# Designing a minibinder for a TtuA-like protein, substitution by substitution

The target is a 2-thiouridine synthetase TtuA-like N-terminal LIM domain-containing protein.

Target sequence: MRCHICGRKGAIFLPYLGKWLCEKHFLRMVRKRFGSNLRRFFKKGEALSLPKGKTLPEVVLRKLMEGKPFRFSRGRKVKADYLEKIANDILLSLFEGKFPKVTLKDKPLYNFRYEELKFFADLLGLKYEESYVRNELVEEVVKYKPGALFSLVGWFG

Starting binder sequence: LSKHQFEALEELLGVFKDAHKVNKELEAERDKNGSKDAEKLIKKLEKARKDASKAYLAILNAPEPDKEKDEKFKKALKGVEDVVEDYEKKK

Every structure and every effect on binding described here is a computed prediction, not a measurement.

1. L1M is predicted to strengthen binding and gives the new working design. In the binder's N-terminal loop, leucine touches target L137 and E140 and makes a backbone hydrogen bond to E140. Methionine keeps that bond and the E140 contact but no longer rests on L137. Its longer, more flexible side chain may fit better, though the contacts alone do not explain the gain.

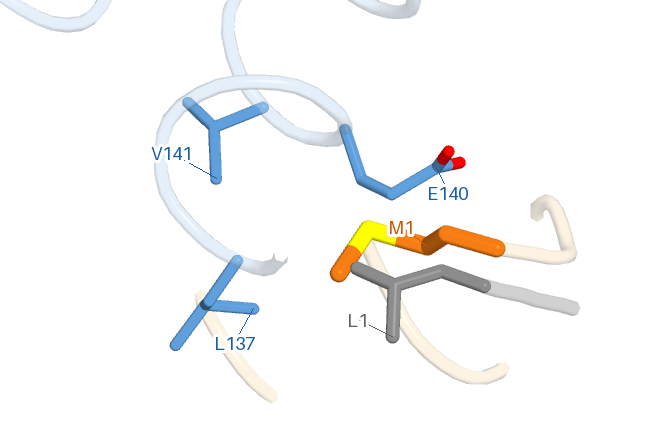
L1M beside target L137, E140 and V141, with the old side chain in gray, the new one in orange and target residues in blue. The close-ups each come from a single predicted structure, whose polar contacts are dashed; the description keeps to bonds found in a majority of the models.

2. M1S scores far below the working design. Methionine lies against target E140 and bonds to it through the backbone, whereas serine finds no lasting contact. Binder L9 gains target L137, but binder L12 loses target F95. Serine has the same backbone atoms to offer, so a sizable nonpolar side chain probably helps hold this end in place. M1 stays.

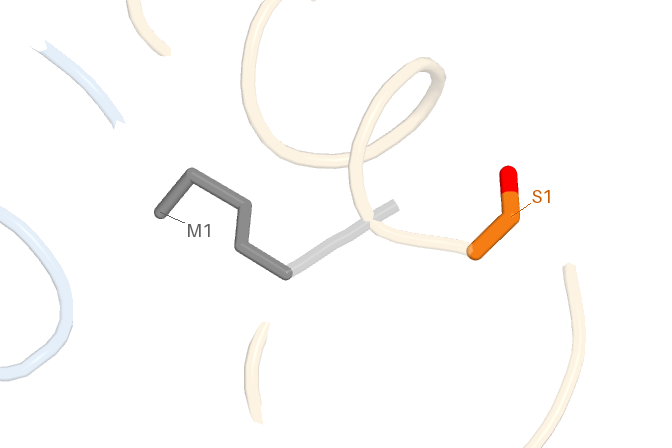
M1S, with the old binder laid onto the new pose and no target residue close enough to draw.

3. L9M is predicted to be harmful, and leucine stays. From the binder's first helix, L9 only grazes target L137 and V141, while methionine settles against both. Closer contact is therefore no guarantee of a better design. Perhaps the compact, branched leucine fills this greasy spot with less flexibility to give up.

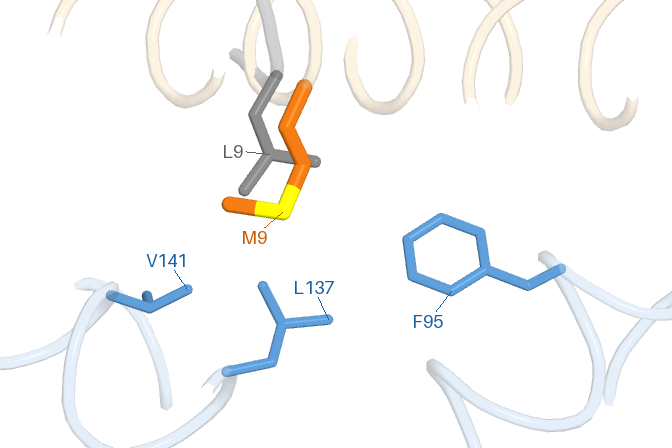
L9M near target F95, L137 and V141.

4. E10M+Y56M scores above the working design, and both substitutions are carried forward. In the first helix, binder position 10 trades a salt bridge with target K145 for nonpolar contact with target V141. In the second, M56 touches target F95, as the tyrosine did. Binder M1 and K3 gain backbone hydrogen bonds to target Y144, and M1 also leans on that residue, while binder F6 loses target K145 and binder L12 loses F95. A better-seated N-terminus may account for the gain, but neither substitution can be credited alone.

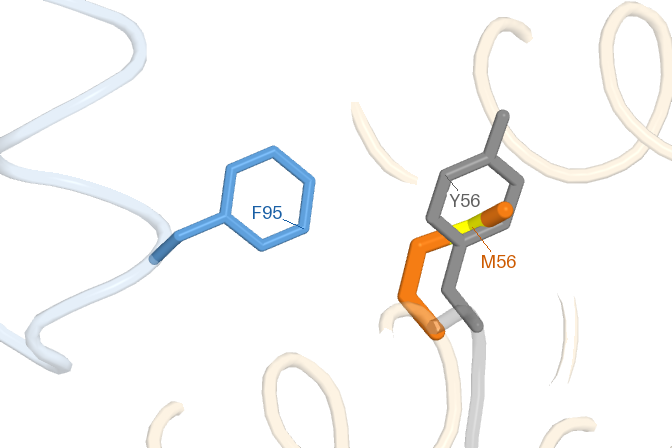
Y56M beside target F95.

5. L57F is predicted to weaken binding and is dropped. Leucine in the binder's second helix sits against target F95, but phenylalanine only brushes it. Binder L60 also loses F95, and the backbone bonds from binder M1 and K3 to target Y144 disappear, although binder F6 regains target K145. The rigid ring seems to fit poorly and shift the binder.

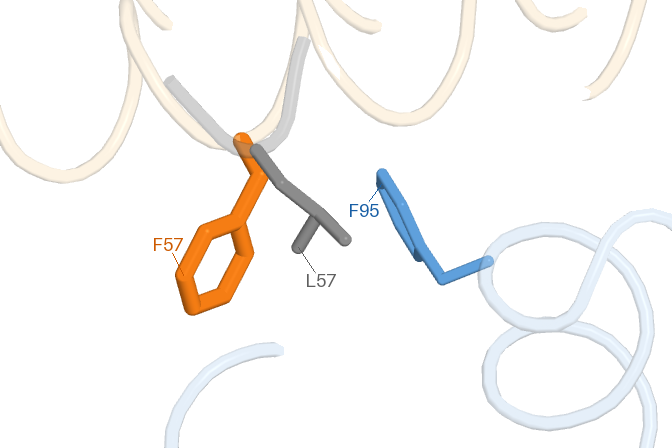
L57F beside target F95.

6. E46D is predicted to be harmless but no help, so E46 remains. Either acid, on the binder's second helix, makes only glancing contact with target G97. Binder R49 picks up G97, and binder S53 loses target F95. Shortening a side chain at the edge of the interface while keeping its charge appears to matter little.

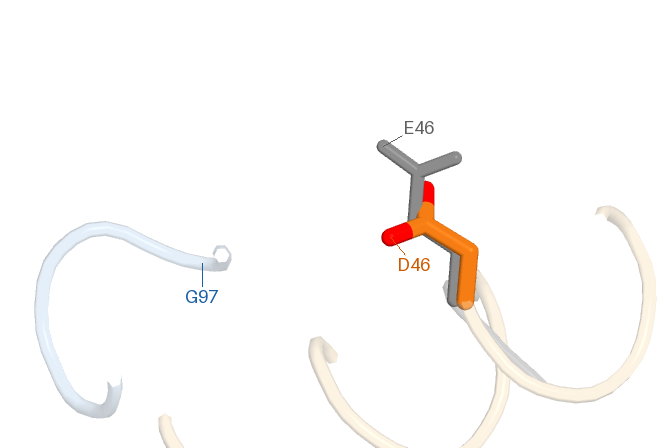
E46D near target G97.

7. S53A is superior by the score and joins the working design. Serine in the binder's second helix touches target F95 and hydrogen-bonds to the backbone of target L94. Alanine keeps only the F95 contact, and binder R49 lets go of target K98. Giving up a hydrogen bond can pay: alanine favors helices and has no hydroxyl to strip of water, which plausibly suits this nonpolar patch.

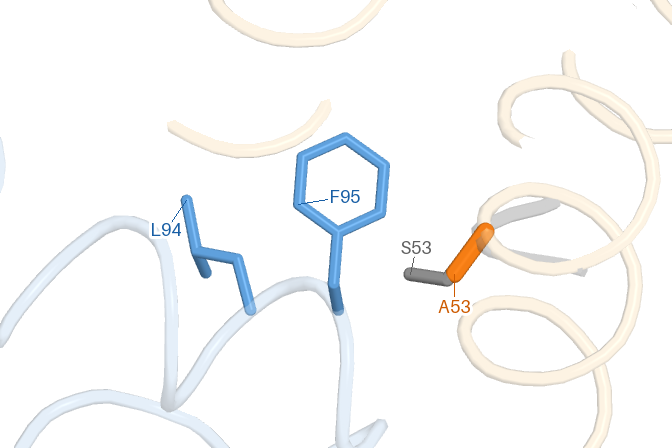
S53A beside target L94 and F95.

8. F16P makes the binder far less likely to bind, by the model, and is rejected. Phenylalanine in the binder's first helix nestles against target L94 and F156. Proline holds no stable contact, and the binder adopts a different pose. The substitution removes a large hydrophobic surface and puts a helix breaker in mid-helix, and either could be responsible.

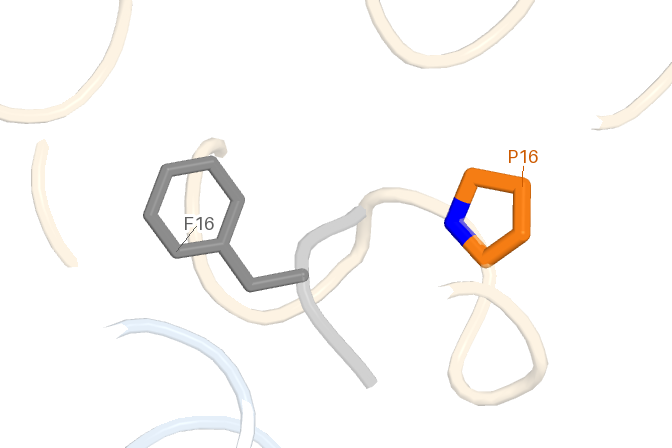
F16P, with the old binder laid onto the new pose and no target residue close enough to draw.

9. L13N scores far below the working design, which keeps its leucine. L13, in the binder's first helix, rests on target L152. With asparagine, the model cannot place the binder with confidence, so there are no new contacts to interpret. A small polar amide is probably a poor match for such hydrophobic surroundings.

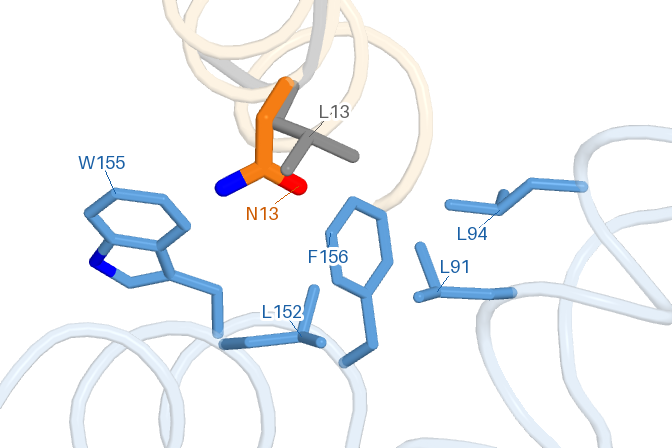
L13N laid onto the earlier design's pose, near target L91, L94, L152, W155 and F156.

10. N23H leaves predicted binding about the same and is not adopted. Asparagine in the binder's first helix lies against target F99, and histidine does likewise. The position seems to accept either polar side chain, with no evident reward for a ring.

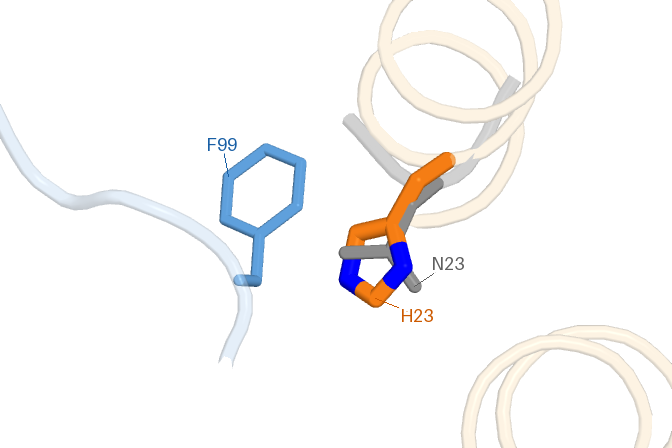
N23H beside target F99.

11. L45F+L57F is far inferior by the score, and both leucines stay. In the binder's second helix, position 45 goes from no persistent contact to just skimming target F99, while position 57 again loosens its hold on target F95. Binder L13 gains target W155, but binder M1 and K3 lose their backbone bonds to target Y144, and binder F6 loses target V141. L57F was already unfavorable alone, on an earlier working design, so the share due to L45F is uncertain.

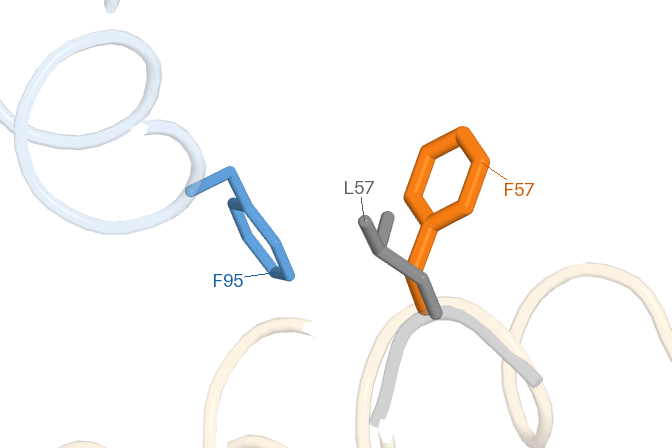
L57F, as part of the double substitution, beside target F95.

12. R49W is predicted to be harmful and is set aside. Arginine in the binder's second helix touches target F99. Tryptophan covers target L94, G97 and F99 and hydrogen-bonds to the L94 backbone. Binder L13 also gains target F156, and binder H20 bonds to the backbone of target P100. However, binder M1 loses target V141 and Y144, including its backbone bond to Y144. The bulky ring may buy its local contacts by unseating the N-terminus.

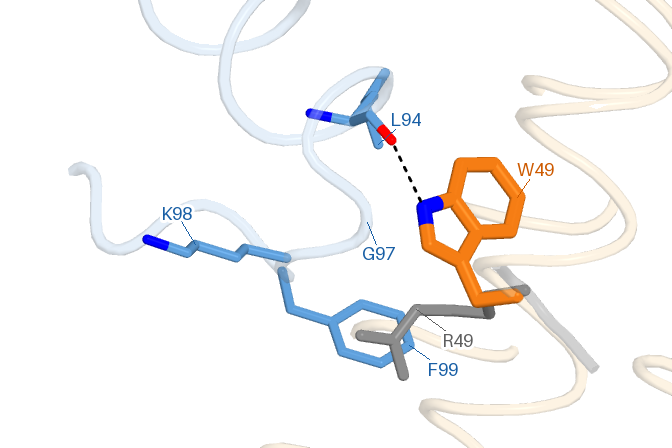
R49W beside target L94, G97, K98 and F99.

13. With R49H, the binder is more likely to bind, by the model, and this becomes the working design. Where arginine touches only target F99, histidine reaches target L94, G97, K98 and F99, and binder H20 gains contact with target P100. The smaller ring appears to fit this loop without tryptophan's cost at the N-terminus. Removing a positive charge near target K98 may also help, though tryptophan removes it too, so charge cannot be the whole explanation.

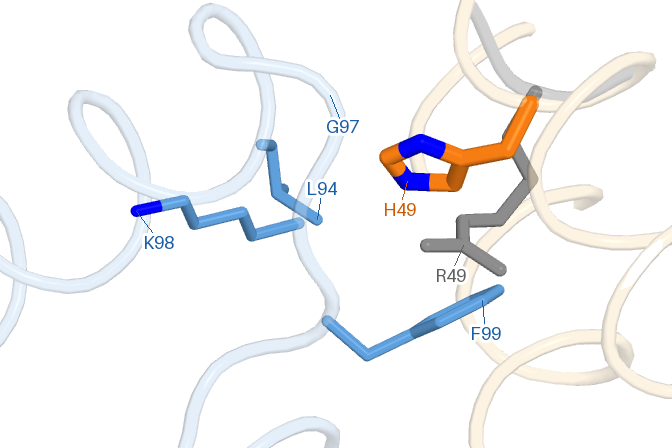
R49H beside target L94, G97, K98 and F99.

14. L9K is predicted to weaken binding greatly and is discarded. Binder L9 now spans target F95 and L137, while lysine keeps only L137. Binder M1 shifts to target E136 and L137, bonding to E136 through its backbone but losing target V141 and its bonds to target E140 and Y144. A charge in this nonpolar spot probably displaces the start of the binder.

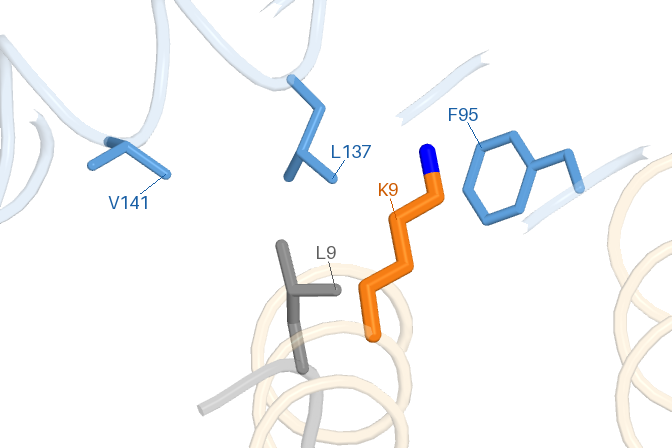
L9K near target F95, L137 and V141.

15. L13M scores far below the working design, so L13 is retained. Leucine touches target L152, whereas methionine reaches target L91, L94, L152, W155 and F156. Despite that wider reach, binder S2 loses its backbone bond to target Y144, and binder M10 loses target V141. The longer side chain may change how the first helix sits, though the contacts do not fully explain so large a drop.

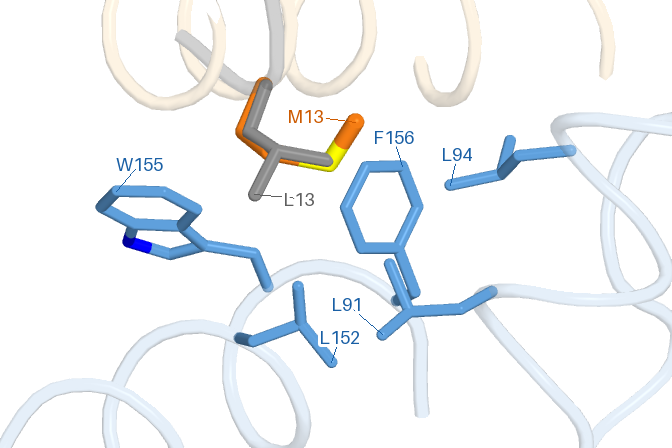
L13M among target L91, L94, L152, W155 and F156.

16. L9Q is predicted to be very harmful and is not kept. Glutamine touches target F95 and L137, just as leucine does, but brings a polar amide between them. Binder M1 moves onto L137, losing target V141 and its backbone bonds to target E140 and Y144, while binder F6 gains L137 and E140. Together with methionine and lysine, this suggests that position 9 needs both leucine's nonpolar character and its shape.

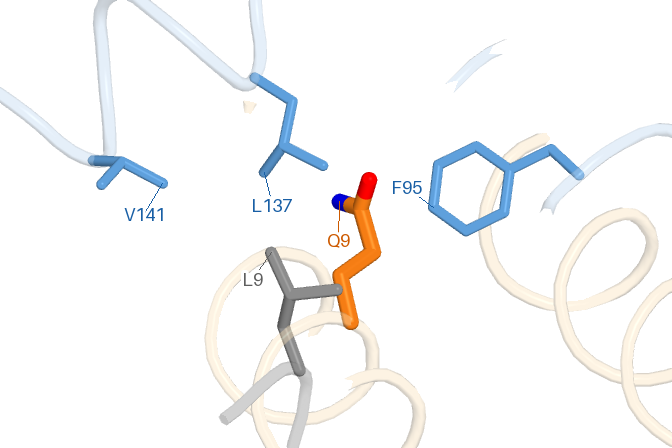
L9Q near target F95, L137 and V141.

17. L13Y is far inferior by the score, leaving the working design unchanged. Tyrosine keeps leucine's contact with target L152 and adds target W155. Binder F6 gains target K145, and binder H49 bonds to the backbone of target L94. Yet binder M1 loses its hold on target Y144, and binder S2 loses its backbone bond there too. With polar, longer and aromatic replacements all faring badly, this pocket appears closely matched to leucine.

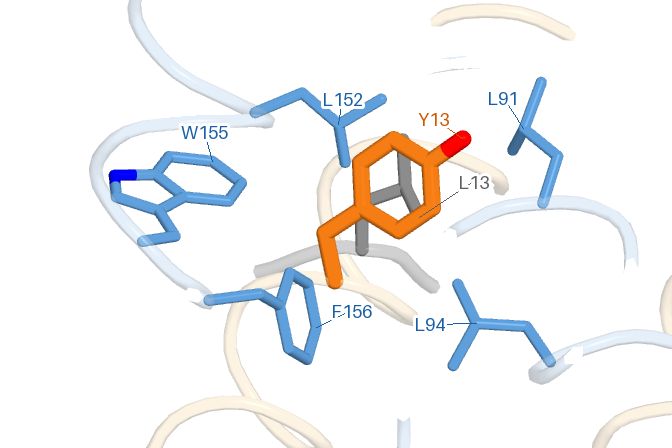
L13Y among target L91, L94, L152, W155 and F156.

The best design overall comes from trial 13 and carries L1M+E10M+R49H+S53A+Y56M. It scores far above the starting design, and its interface is predicted with confidence.

Final binder sequence: MSKHQFEALMELLGVFKDAHKVNKELEAERDKNGSKDAEKLIKKLEKAHKDAAKAMLAILNAPEPDKEKDEKFKKALKGVEDVVEDYEKKK

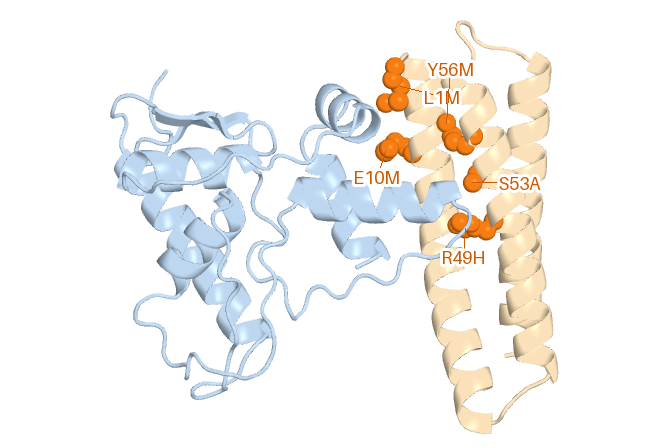
The whole final complex, with the target in pale blue, the binder in pale orange and side chains that differ from the start as orange spheres.

For this target, the predictions favor a closely fitted, mostly hydrophobic face. On the binder's first helix, that means leucine at 9 against target F95 and L137, leucine at 13 against target L152, and phenylalanine at 16 against target L94 and F156, although only proline was tried in its place. At the N-terminus, they favor methionine at 1, with the backbone of binder residues 1 to 3 bonded to target Y144. Many of the designs that score lower lose some of those bonds.

On the second helix, the predictions favor histidine at 49 against the target's G97 to F99 loop, and alanine at 53 and leucine at 57 against target F95. Methionines at binder positions 10 and 56 are supported only as a pair, while positions 23 and 46 tolerate the modest changes tried.

The predictions argue against polar side chains at binder positions 9 and 13, a charge at 9, serine at 1, proline at 16, and large rings at 13, 49 or 57. Even swapping leucine for methionine at 9 or 13 is unfavorable. A side chain that touches more of this target can still give weaker predicted binding, especially when the binder's N-terminus slips from its seat.